# Fitting a helical minibinder to QueE

We begin with an 84-residue, three-helix minibinder that has no reliably predicted position on its target, 7-carboxy-7-deazaguanine synthase (QueE) from Hyperthermus butylicus. Every structure and binding change we discuss is computed, and none is measured.

Here is the target: MSRSARRKTSALNTVLRVVEVFASIQGEGPFTGTYSVFVRLAGCNLRCPFCDTRYAWSLEAGKPLGVEELVEEIARYEPSLVVITGGEPLLQRHPLNSLVEGLESLGLRVQLETNGILPAPARDEQLWRVYHVVSPKDVPVRVPGAKLHPSWVDYARATGRAWFKFLVANEQHVREVAEYVAKLGIPRSRVYIMPLTPEKLDMKELLELHSRIASLAVKWRLNFSPRLHLLVQLP

And here is the starting binder: SPEDVIREIEETLAKVIELTLKAAEAARRGNLEEAARYLREALELMRKAAELARRIGHEELEREIRELIELIERFIKLIREERE

Backbone model:
């Protein structure tokens, strides 16, 4: 590949469309409880019928920010974890790899949240070295066209840096998840079930749902993920 | 029926997802022109989806799709200008 072609690719990779950057606690998955900076990227490649807002589709929701500027902003928070989320962050894959490079050069630990439709990182990508929480949307809540790319299972096996997280409301959903992960060969140690929270739950209802889903996780020998940020009322 | 048209919109957007996968793959290999071609095809399908949303009077969905169309158009323009 010519030096000129690499420079053109780098120019396209220097800007991310960012909805928000904020400090909070990672409330979900294997890093639950970690002081984190969240970087929400614009754009989504799914239309979720159970979603109350459609704005997550719009790439215009974010402001263009230079990758170097964004790295400096994130570093000022002194995070224990940088959580890259969105929309779907992998829609901005090339500038995202540049962001990851910058964050790793400062020794910052990075976790990506993805719906898993786009392929897992290749070995020569900066994203190869970061942690991933993959939330497939074709089970048990079935979003049309939301098929998990098979490379994520291979990536998880090869690296140990990916986990799979599923929203569930009841035992039938848990059974569907268990059948799905068994079919794909995803080990239970990499699987989290998490409460599917309707838009308007009071705290008592939220706690009851957490208790119910946690009990199912024990029964089915799967990991449980809270939505801790909802329980403690953080963003 | 409006429900049938919404299903057609969802099916059309599923094809858009497949095209964005191909565009991302092409861009990863450094093939910006191929990535742009996939994005242009995705754009045409999104315009179809927006028109379907308009026909059933689903103004919010139509607006959301057209906002995404505009963003993708700007991204394709950036790729073209980069090559110039």
């Amino acid at each position: 590949m010519s030096r000129s072609a690499r420079r053109k690719t780098s120019a396209l990779n220097t800007v991310l469309r960012v909805v928000e950057v904020f400090a909070s606690i990672q409330g979900e998955g294997p890093f639950t409880g970690t002081y984190s900076v969240f970087v929400r990227l614009a754009g989504c490649n799914l239309r979720c019928p159970f979603c109350d807002t459609r704005y997550a589709w719009s790439l215009e929701a974010g402001k263009p920010l230079g990758v170097e500027e964004l790295v400096e902003e994130i570093a000022r928070y002194e995070p224990s974890l940088v959580v890259i989320t969105g929309g779907e962050p992998l829609l901005q894959r090339h500038p995202l790899n540049s962001l990851v490079e910058g964050l790793e050069s400062l020794g910052l630990r990075v976790q990506l949240e993805t719906n898993g439709i786009l392929p897992a990182p290749a070995r020569d990508e900066q994203l190869w070295r970061v942690y991933h929480v993959v939330s497939p949307k074709d089970v048990p809540v079935r979003v049309p066209g939301a098929k998990l790319h098979p490379s994520w299972v291979d990536y998880a096996r090869a690296t140990g840096r990916a986990w799979f997280k599923f929203l569930v409301a009841n035992e039938q959903h848990v059974r569907e998840v268990a059948e799905y992960v068994a079919k794909l060969g995803i080990p239970r140690s990499r699987v989290y079930i998490m409460p599917l929270t309707p838009e308007k739950l009071d705290m008592k209802e939220l706690l009851e749902l957490h208790s119910r889903i946690a009990s199912l996780a024990v029964k089915w020998r799967l990991n449980f993920s809270p939505r801790l940020h909802l329980l403690v009322q953080l963003p | 029926s409006p429900e049938d048209v919404i299903r057609e919109i969802e099916e059309t957007l599923a094809k858009v997802i497949e095209l964005t996968l191909k565009a991302a793959e092409a861009a990863r290999r450094g093939n910006l022109e191929e990535a742009a071609r996939y994005l242009r095809e995705a754009l045409e399908l999104m315009r179809k989806a927006a028109e379907l949303a308009r026909r059933i009077g689903h103004e919010e969905l139509e607006r959301e799709i057209r906002e995404l169309i505009e963003l993708i158009e700007r991204f394709i323009k950036l790729i073209r200008e980069e090559r110039e």

Each variant is made from, and compared with, the best design so far, which we call the incumbent.

## Along binder helices 1 and 3

Our first variant puts tryptophan in place of Ile17 and leucine in place of Ala24 on helix 1, with tyrosine in place of Leu68 on helix 3. Against the incumbent, it likely ties on binding. All three side chains grow, but neither design settles onto the target, so we have no contacts to interpret.

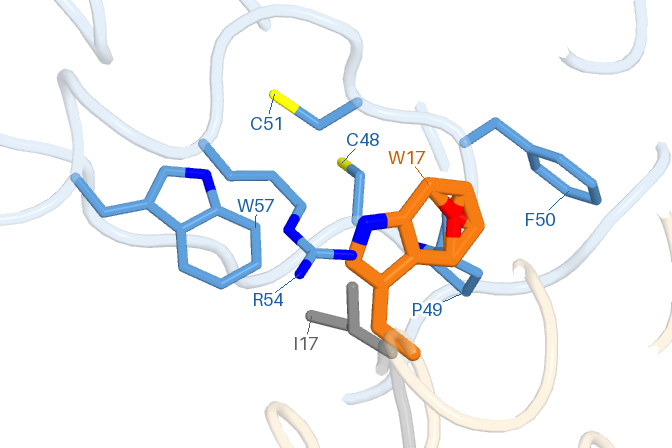
Tryptophan in place of Ile17 near target Phe50 and Trp57, with the old binder overlaid on the new pose (old side chain gray, new orange, target blue). Here and below, any dashes link polar atoms that lie close in one sampled model; the text goes by what most predictions agree on, which may be fewer bonds.

Next come aspartate in place of Glu10 and valine in place of Thr20 on helix 1, with tyrosine in place of Leu68 and glutamine in place of Glu82 on helix 3. In the prediction, the set appears neutral. The binder's placement remains uncertain.

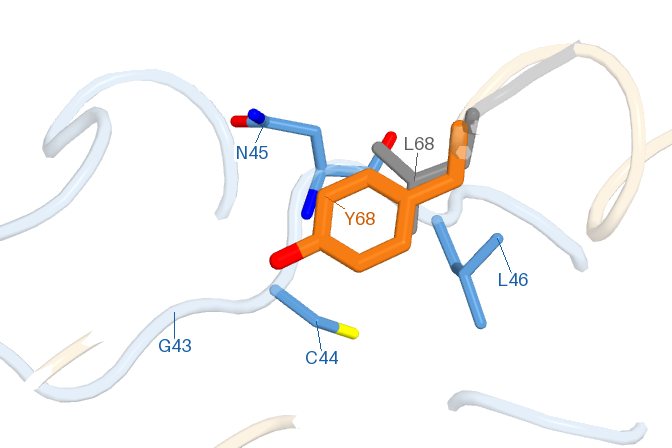
Tyrosine in place of Leu68, overlaid near target Cys44, Asn45 and Leu46.

Scoring glutamine in place of Glu82 alone suggests unchanged binding. Removing this negative charge still leaves the binder without a definite site.

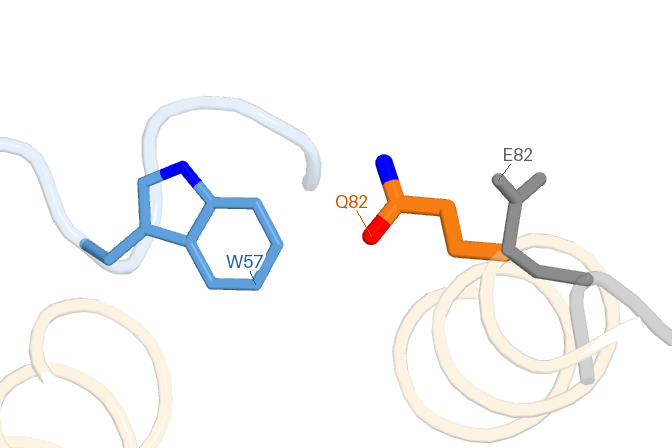
Glutamine in place of Glu82, overlaid near target Trp57.

Against the incumbent, glycine in place of Ile17 likely ties on binding. Deleting the side chain yields no dependable complex either, and we keep the starting design.

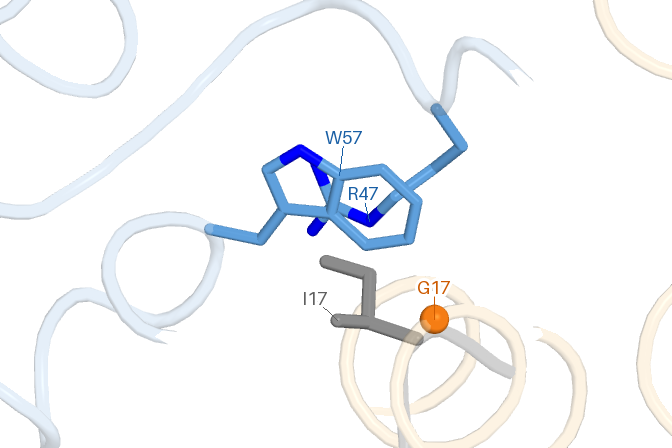
Glycine in place of Ile17, overlaid near target Arg47 and Trp57.

Now take aspartate in place of Glu10, tryptophan in place of Ile17, tyrosine in place of Ala24 and, on helix 3, leucine in place of Phe75. Together they appear to boost predicted binding greatly, and this variant becomes the incumbent.

We now have an interface to read. Binder Asp10 forms a salt bridge with target Arg142 and a hydrogen bond to the backbone of Gly145. Trp17 lies against target Asn45 and Ile117. Tyr24 rests on target Arg93 and His94, with a backbone hydrogen bond to the latter, while Leu75 meets target Leu59. Asp10 and Trp17 have each appeared without effect, so the combination probably matters.

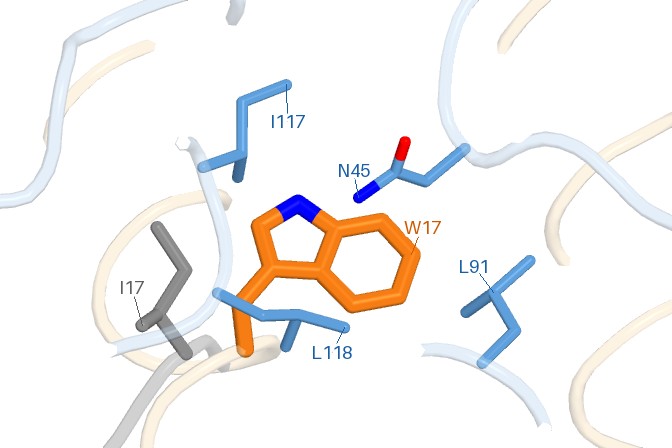
Tryptophan in place of Ile17, overlaid near target Asn45, Leu91, Ile117 and Leu118.

Consider serine in place of Tyr24, with glutamate in place of Leu68, tyrosine in place of Arg74 and histidine in place of Glu82 along helix 3. Scoring suggests far poorer binding. In the incumbent, Leu68 touches target Asn45, Arg74 pairs with target Glu60, and Glu82 hydrogen-bonds to target Ser10 and the Ala11 backbone. With these residues and the Tyr24 ring all replaced, the binder loses its defined position, and we cannot single out a cause.

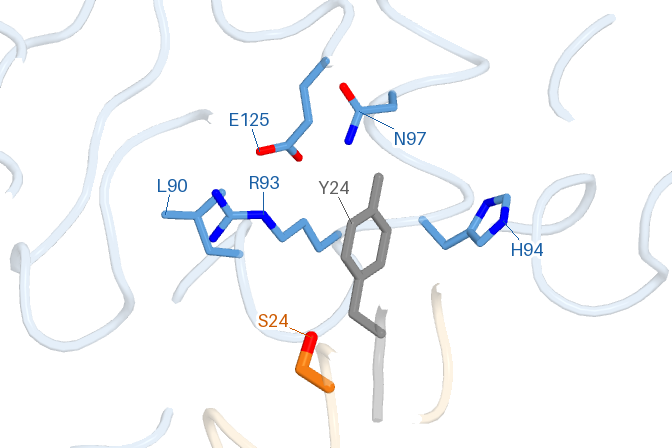
Serine in place of Tyr24, with target Arg93, His94 and Asn97.

The next variant has tyrosine in place of Ile6 and isoleucine in place of each of Trp17, Ala23 and Leu32. Against the incumbent, it likely loses heavily on binding. Again the placement becomes uncertain. Positions 6 and 23 on helix 1 have no lasting contact in the incumbent, and Leu32 on helix 2 only grazes target Leu12. Losing the tryptophan's broad ring is therefore a plausible cause, though it is not isolated here.

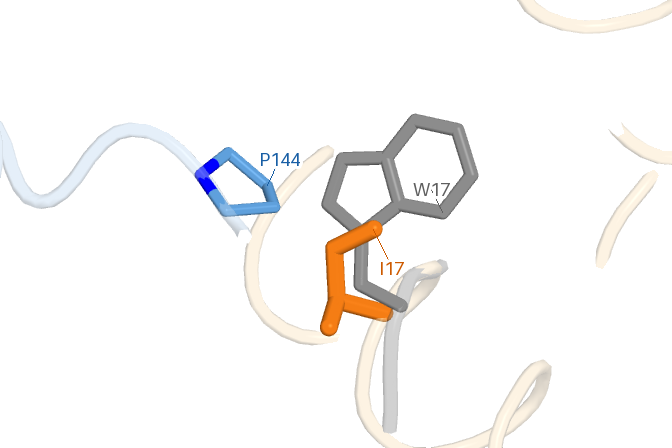
Isoleucine in place of Trp17, overlaid near target Pro144.

Now we put alanine in place of Leu21 on helix 1 and, on helix 3, tyrosine in place of Leu68, glutamate in place of Lys77, isoleucine in place of Leu78 and glutamine in place of Glu82. The set appears to boost computed binding greatly, and all five replacements carry forward.

Where Leu68 reaches only target Asn45, Tyr68 spreads across Asn45, Leu46 and Arg47 and hydrogen-bonds to the Arg47 backbone. A ring with a polar tip plausibly suits this loop, although the credit is shared. Ala21 keeps the contact with target Pro119, Ile78 brushes target Leu12, and Glu77 has no steady partner. Gln82 stays on Leu12 but gives up the glutamate's hydrogen bonds. Elsewhere, binder Arg28 reaches target Glu125, and binder Leu61 leaves target Pro144.

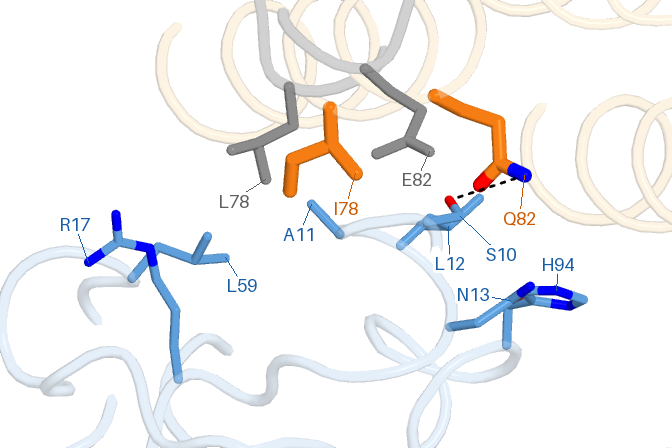
Glutamine in place of Glu82 and isoleucine in place of Leu78, with target Ser10, Ala11, Leu12 and Arg17.

## Around binder positions 21 to 25

Scoring leucine in place of both Tyr24 and Gln82 suggests poorer binding, though with some doubt. Leu24 trades the ring's contact with target Arg93 for glancing contact with Leu90, Leu91 and Leu118, while Leu82 remains on target Leu12. Looser packing may contribute, and the incumbent stays.

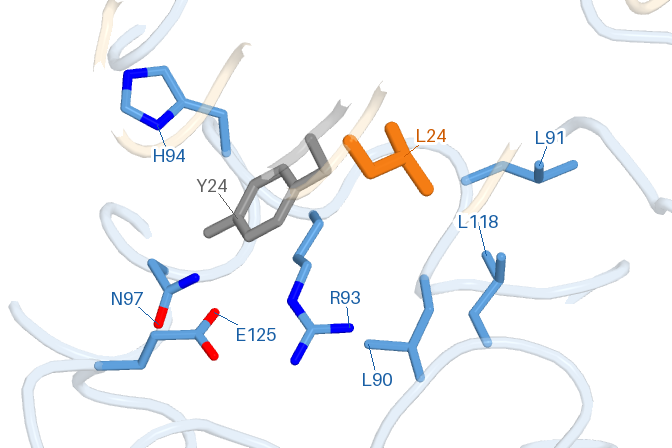
Leucine in place of Tyr24, with target Leu90, Leu91, Arg93 and Leu118.

What about leucine in place of Tyr24 with tyrosine in place of its neighbour Glu25? Against the incumbent, this pair likely wins on binding, and we keep both. This time Leu24 sits against target Leu91, a natural hydrophobic match, and binder Leu61 returns to target Pro144. Tyr25 makes no lasting contact, so the contacts do not tell us why the same leucine sits differently here.

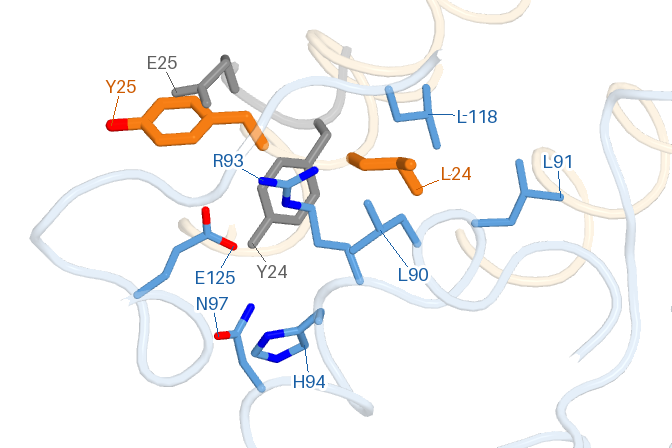
Leucine in place of Tyr24 and tyrosine in place of Glu25, with target Leu91, Arg93 and His94.

Valine in place of Ala21, with glutamate in place of Tyr25, appears to compromise predicted binding severely. Val21 touches target Leu118 as well as Pro119, Glu25 has no steady partner, and binder Arg28 loses target Glu125. Size alone is an unlikely explanation, since an earlier incumbent carries leucine at 21. Valine branches close to the backbone, which may suit both the helix and this spot poorly.

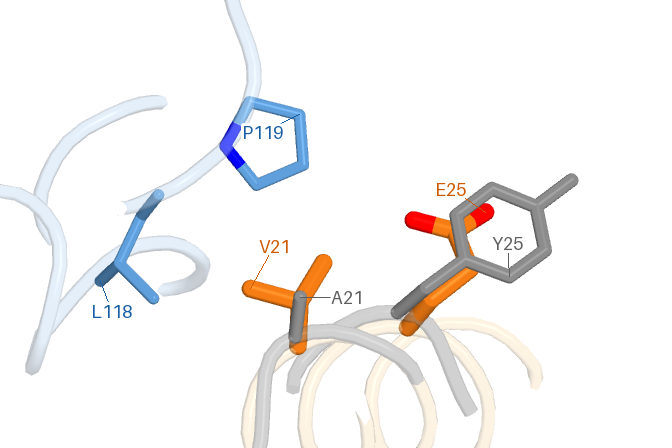
Valine in place of Ala21 and glutamate in place of Tyr25, with target Leu118 and Pro119.

## Binder helix 3 near target Leu59 and Leu91

Scoring glutamate in place of Tyr25 with tyrosine in place of Leu75 suggests essentially unchanged binding. Position 75 leaves target Leu59 for Leu12 and hydrogen-bonds to the Leu91 backbone. Binder Leu13 gains target Pro144, and Trp17 bonds to the target's Asn45 backbone. Leu24 loses Leu91 but gains a backbone hydrogen bond with target His94, which Glu25 skims. Gains and losses may cancel, and the incumbent stays.

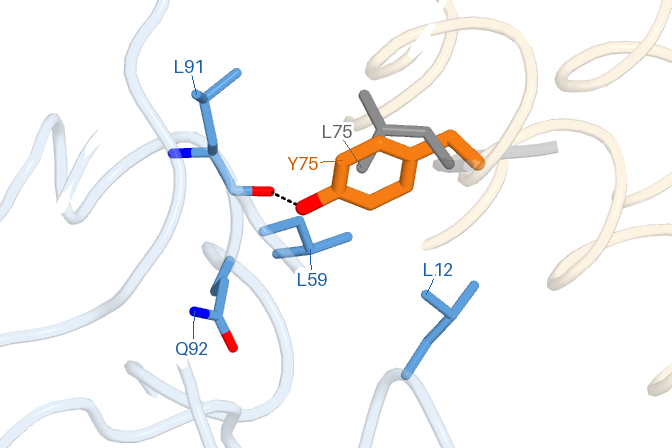
Tyrosine in place of Leu75, with target Leu12, Leu59 and Leu91.

Against the incumbent, glutamate in place of Tyr25 with phenylalanine in place of Leu75 likely wins slightly on binding, and both carry forward. Phe75 settles on target Leu91 as Leu24 leaves it, and the same Leu13 and Trp17 contacts appear. Only a hydroxyl separates this variant from the previous one, so the plain ring seems mildly preferred. Both tolerate Glu25, which points to Val21 as the likelier cause of the earlier drop.

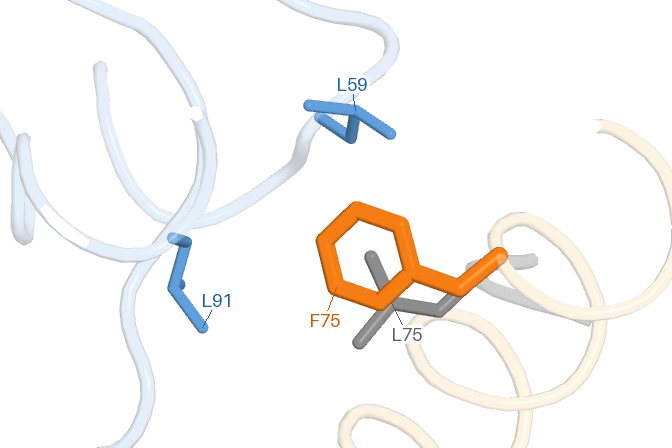
Phenylalanine in place of Leu75, with target Leu59 and Leu91.

Tryptophan in place of Glu67, with leucine in place of Phe75, appears to compromise modelled binding severely. Glu67 lies along target Arg47 and forms a salt bridge with it, whereas Trp67 turns to target Cys44 and Trp57. Leu75 simply returns to target Leu59, as in earlier incumbents, so I infer that the new ring cannot make up for the lost charge pair.

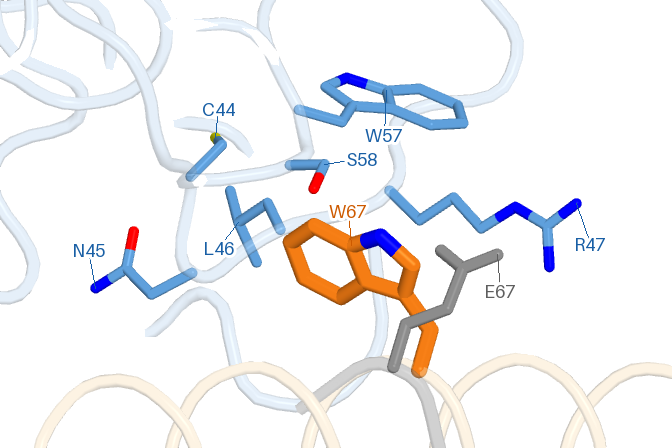
Tryptophan in place of Glu67, with target Cys44, Arg47 and Trp57.

Scoring methionine in place of Leu13 on helix 1, with leucine in place of Phe75, suggests about the same binding. Leu13 covers target Pro144 and Gly145, while Met13 only skims Gly145. Binder Leu61 also loses Pro144, and Trp17 loses its hydrogen bond. Perhaps in compensation, Leu75 and Leu24 regain target Leu59 and Leu91, and binder Arg28 and Arg29 form salt bridges with target Glu125 and Asp124, respectively. We keep the incumbent.

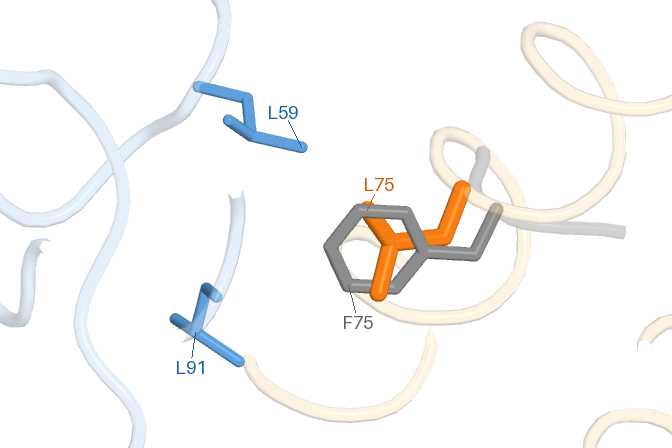
Leucine in place of Phe75, with target Leu59 and Leu91.

Now take leucine in place of Ile6, glutamate in place of Lys15 and lysine in place of Arg29 on helix 1, with leucine in place of Phe75 and glutamate in place of Arg83 on helix 3. Against the incumbent, this variant likely wins narrowly on binding, and it takes over. Leu75 lightly touches target Leu59 and Leu91, and Leu24 recovers Leu91. The other replacements make the binder more negative without steadily touching the target, so the contacts leave this small gain largely unexplained.

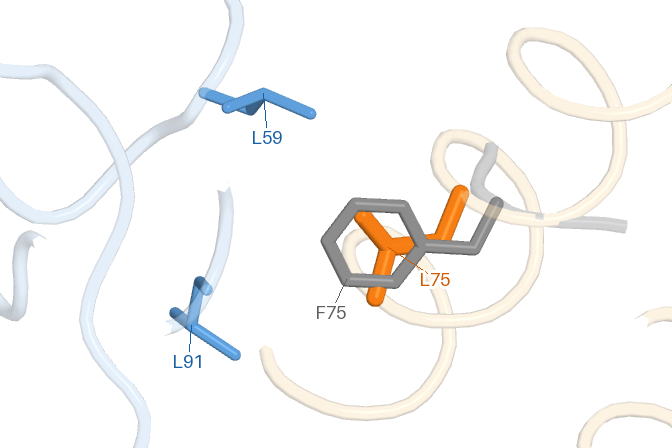
Leucine in place of Phe75, beside target Leu59 and Leu91.

## The middle of binder helix 1

Methionine in place of Trp17, on its own, appears to compromise predicted binding severely. Met17 still touches target Asn45 and Ile117, but it lacks the ring NH that can donate a hydrogen bond to the Asn45 backbone. Packing also falls away between binder Leu13 and target Gly145, binder Glu67 and target Arg47, and binder Tyr68 and target Leu46. The rigid ring seems to help seat both helices.

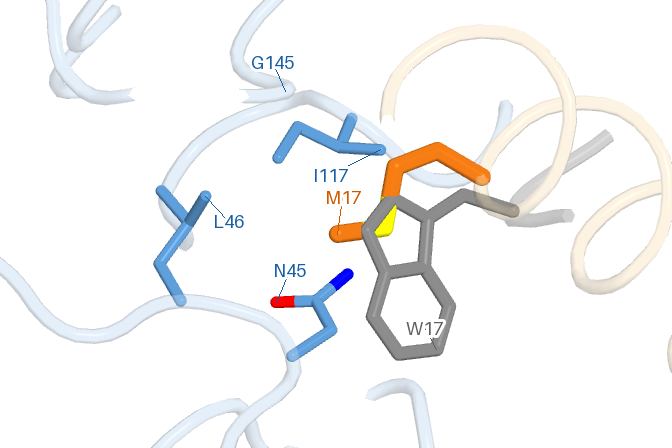
Methionine in place of Trp17, with target Asn45, Leu46, Ile117 and Gly145.

## The interface as a whole

Our best design is thus the variant that brings in Leu6, Glu15, Lys29, Leu75 and Glu83. Its interface is confidently modelled, and it is predicted to bind far better than the start.

Here is its sequence: SPEDVLREIDETLAEVWELTAKALEAARKGNLEEAARYLREALELMRKAAELARRIGHEELEREIREYIELIERLIEIIREQEE

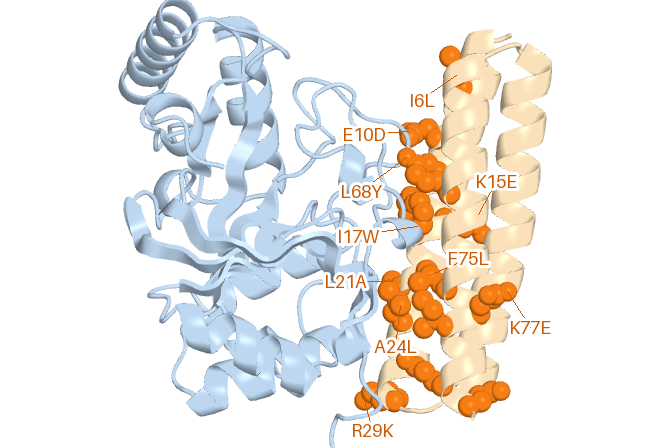
The final complex, with the target pale blue, the binder pale orange and side chains that differ from the start as orange spheres.

So what does this target want? On helix 1, the predictions most clearly favor tryptophan at 17, against target Asn45 and Ile117. It needs support, since our first variant already has Trp17, Leu24 and Tyr68 and finds no definite site. In the favored design, Asp10 pairs with target Arg142, Leu13 covers target Pro144 and Gly145, and a small Ala21 meets target Pro119. Hydrophobic Leu24 faces target Leu91 and Leu118, and positive Arg28 pairs with target Asp124 and Glu125.

On helix 3, the predictions favor an acidic residue at 67 for target Arg47, and tyrosine at 68 along the same loop. Binder Leu61 and Glu64 add contact with target Pro144 and Arg47, respectively. Leu71 covers target Leu59 and Leu91, and Arg74 pairs with target Glu60 despite the like charge of target Arg17 nearby. Position 75 accepts leucine or an aromatic ring.

Above all, the predictions favor leaving Trp17 in place. With less certainty, because those replacements come with others, they also favor avoiding valine at 21 and tryptophan at 67.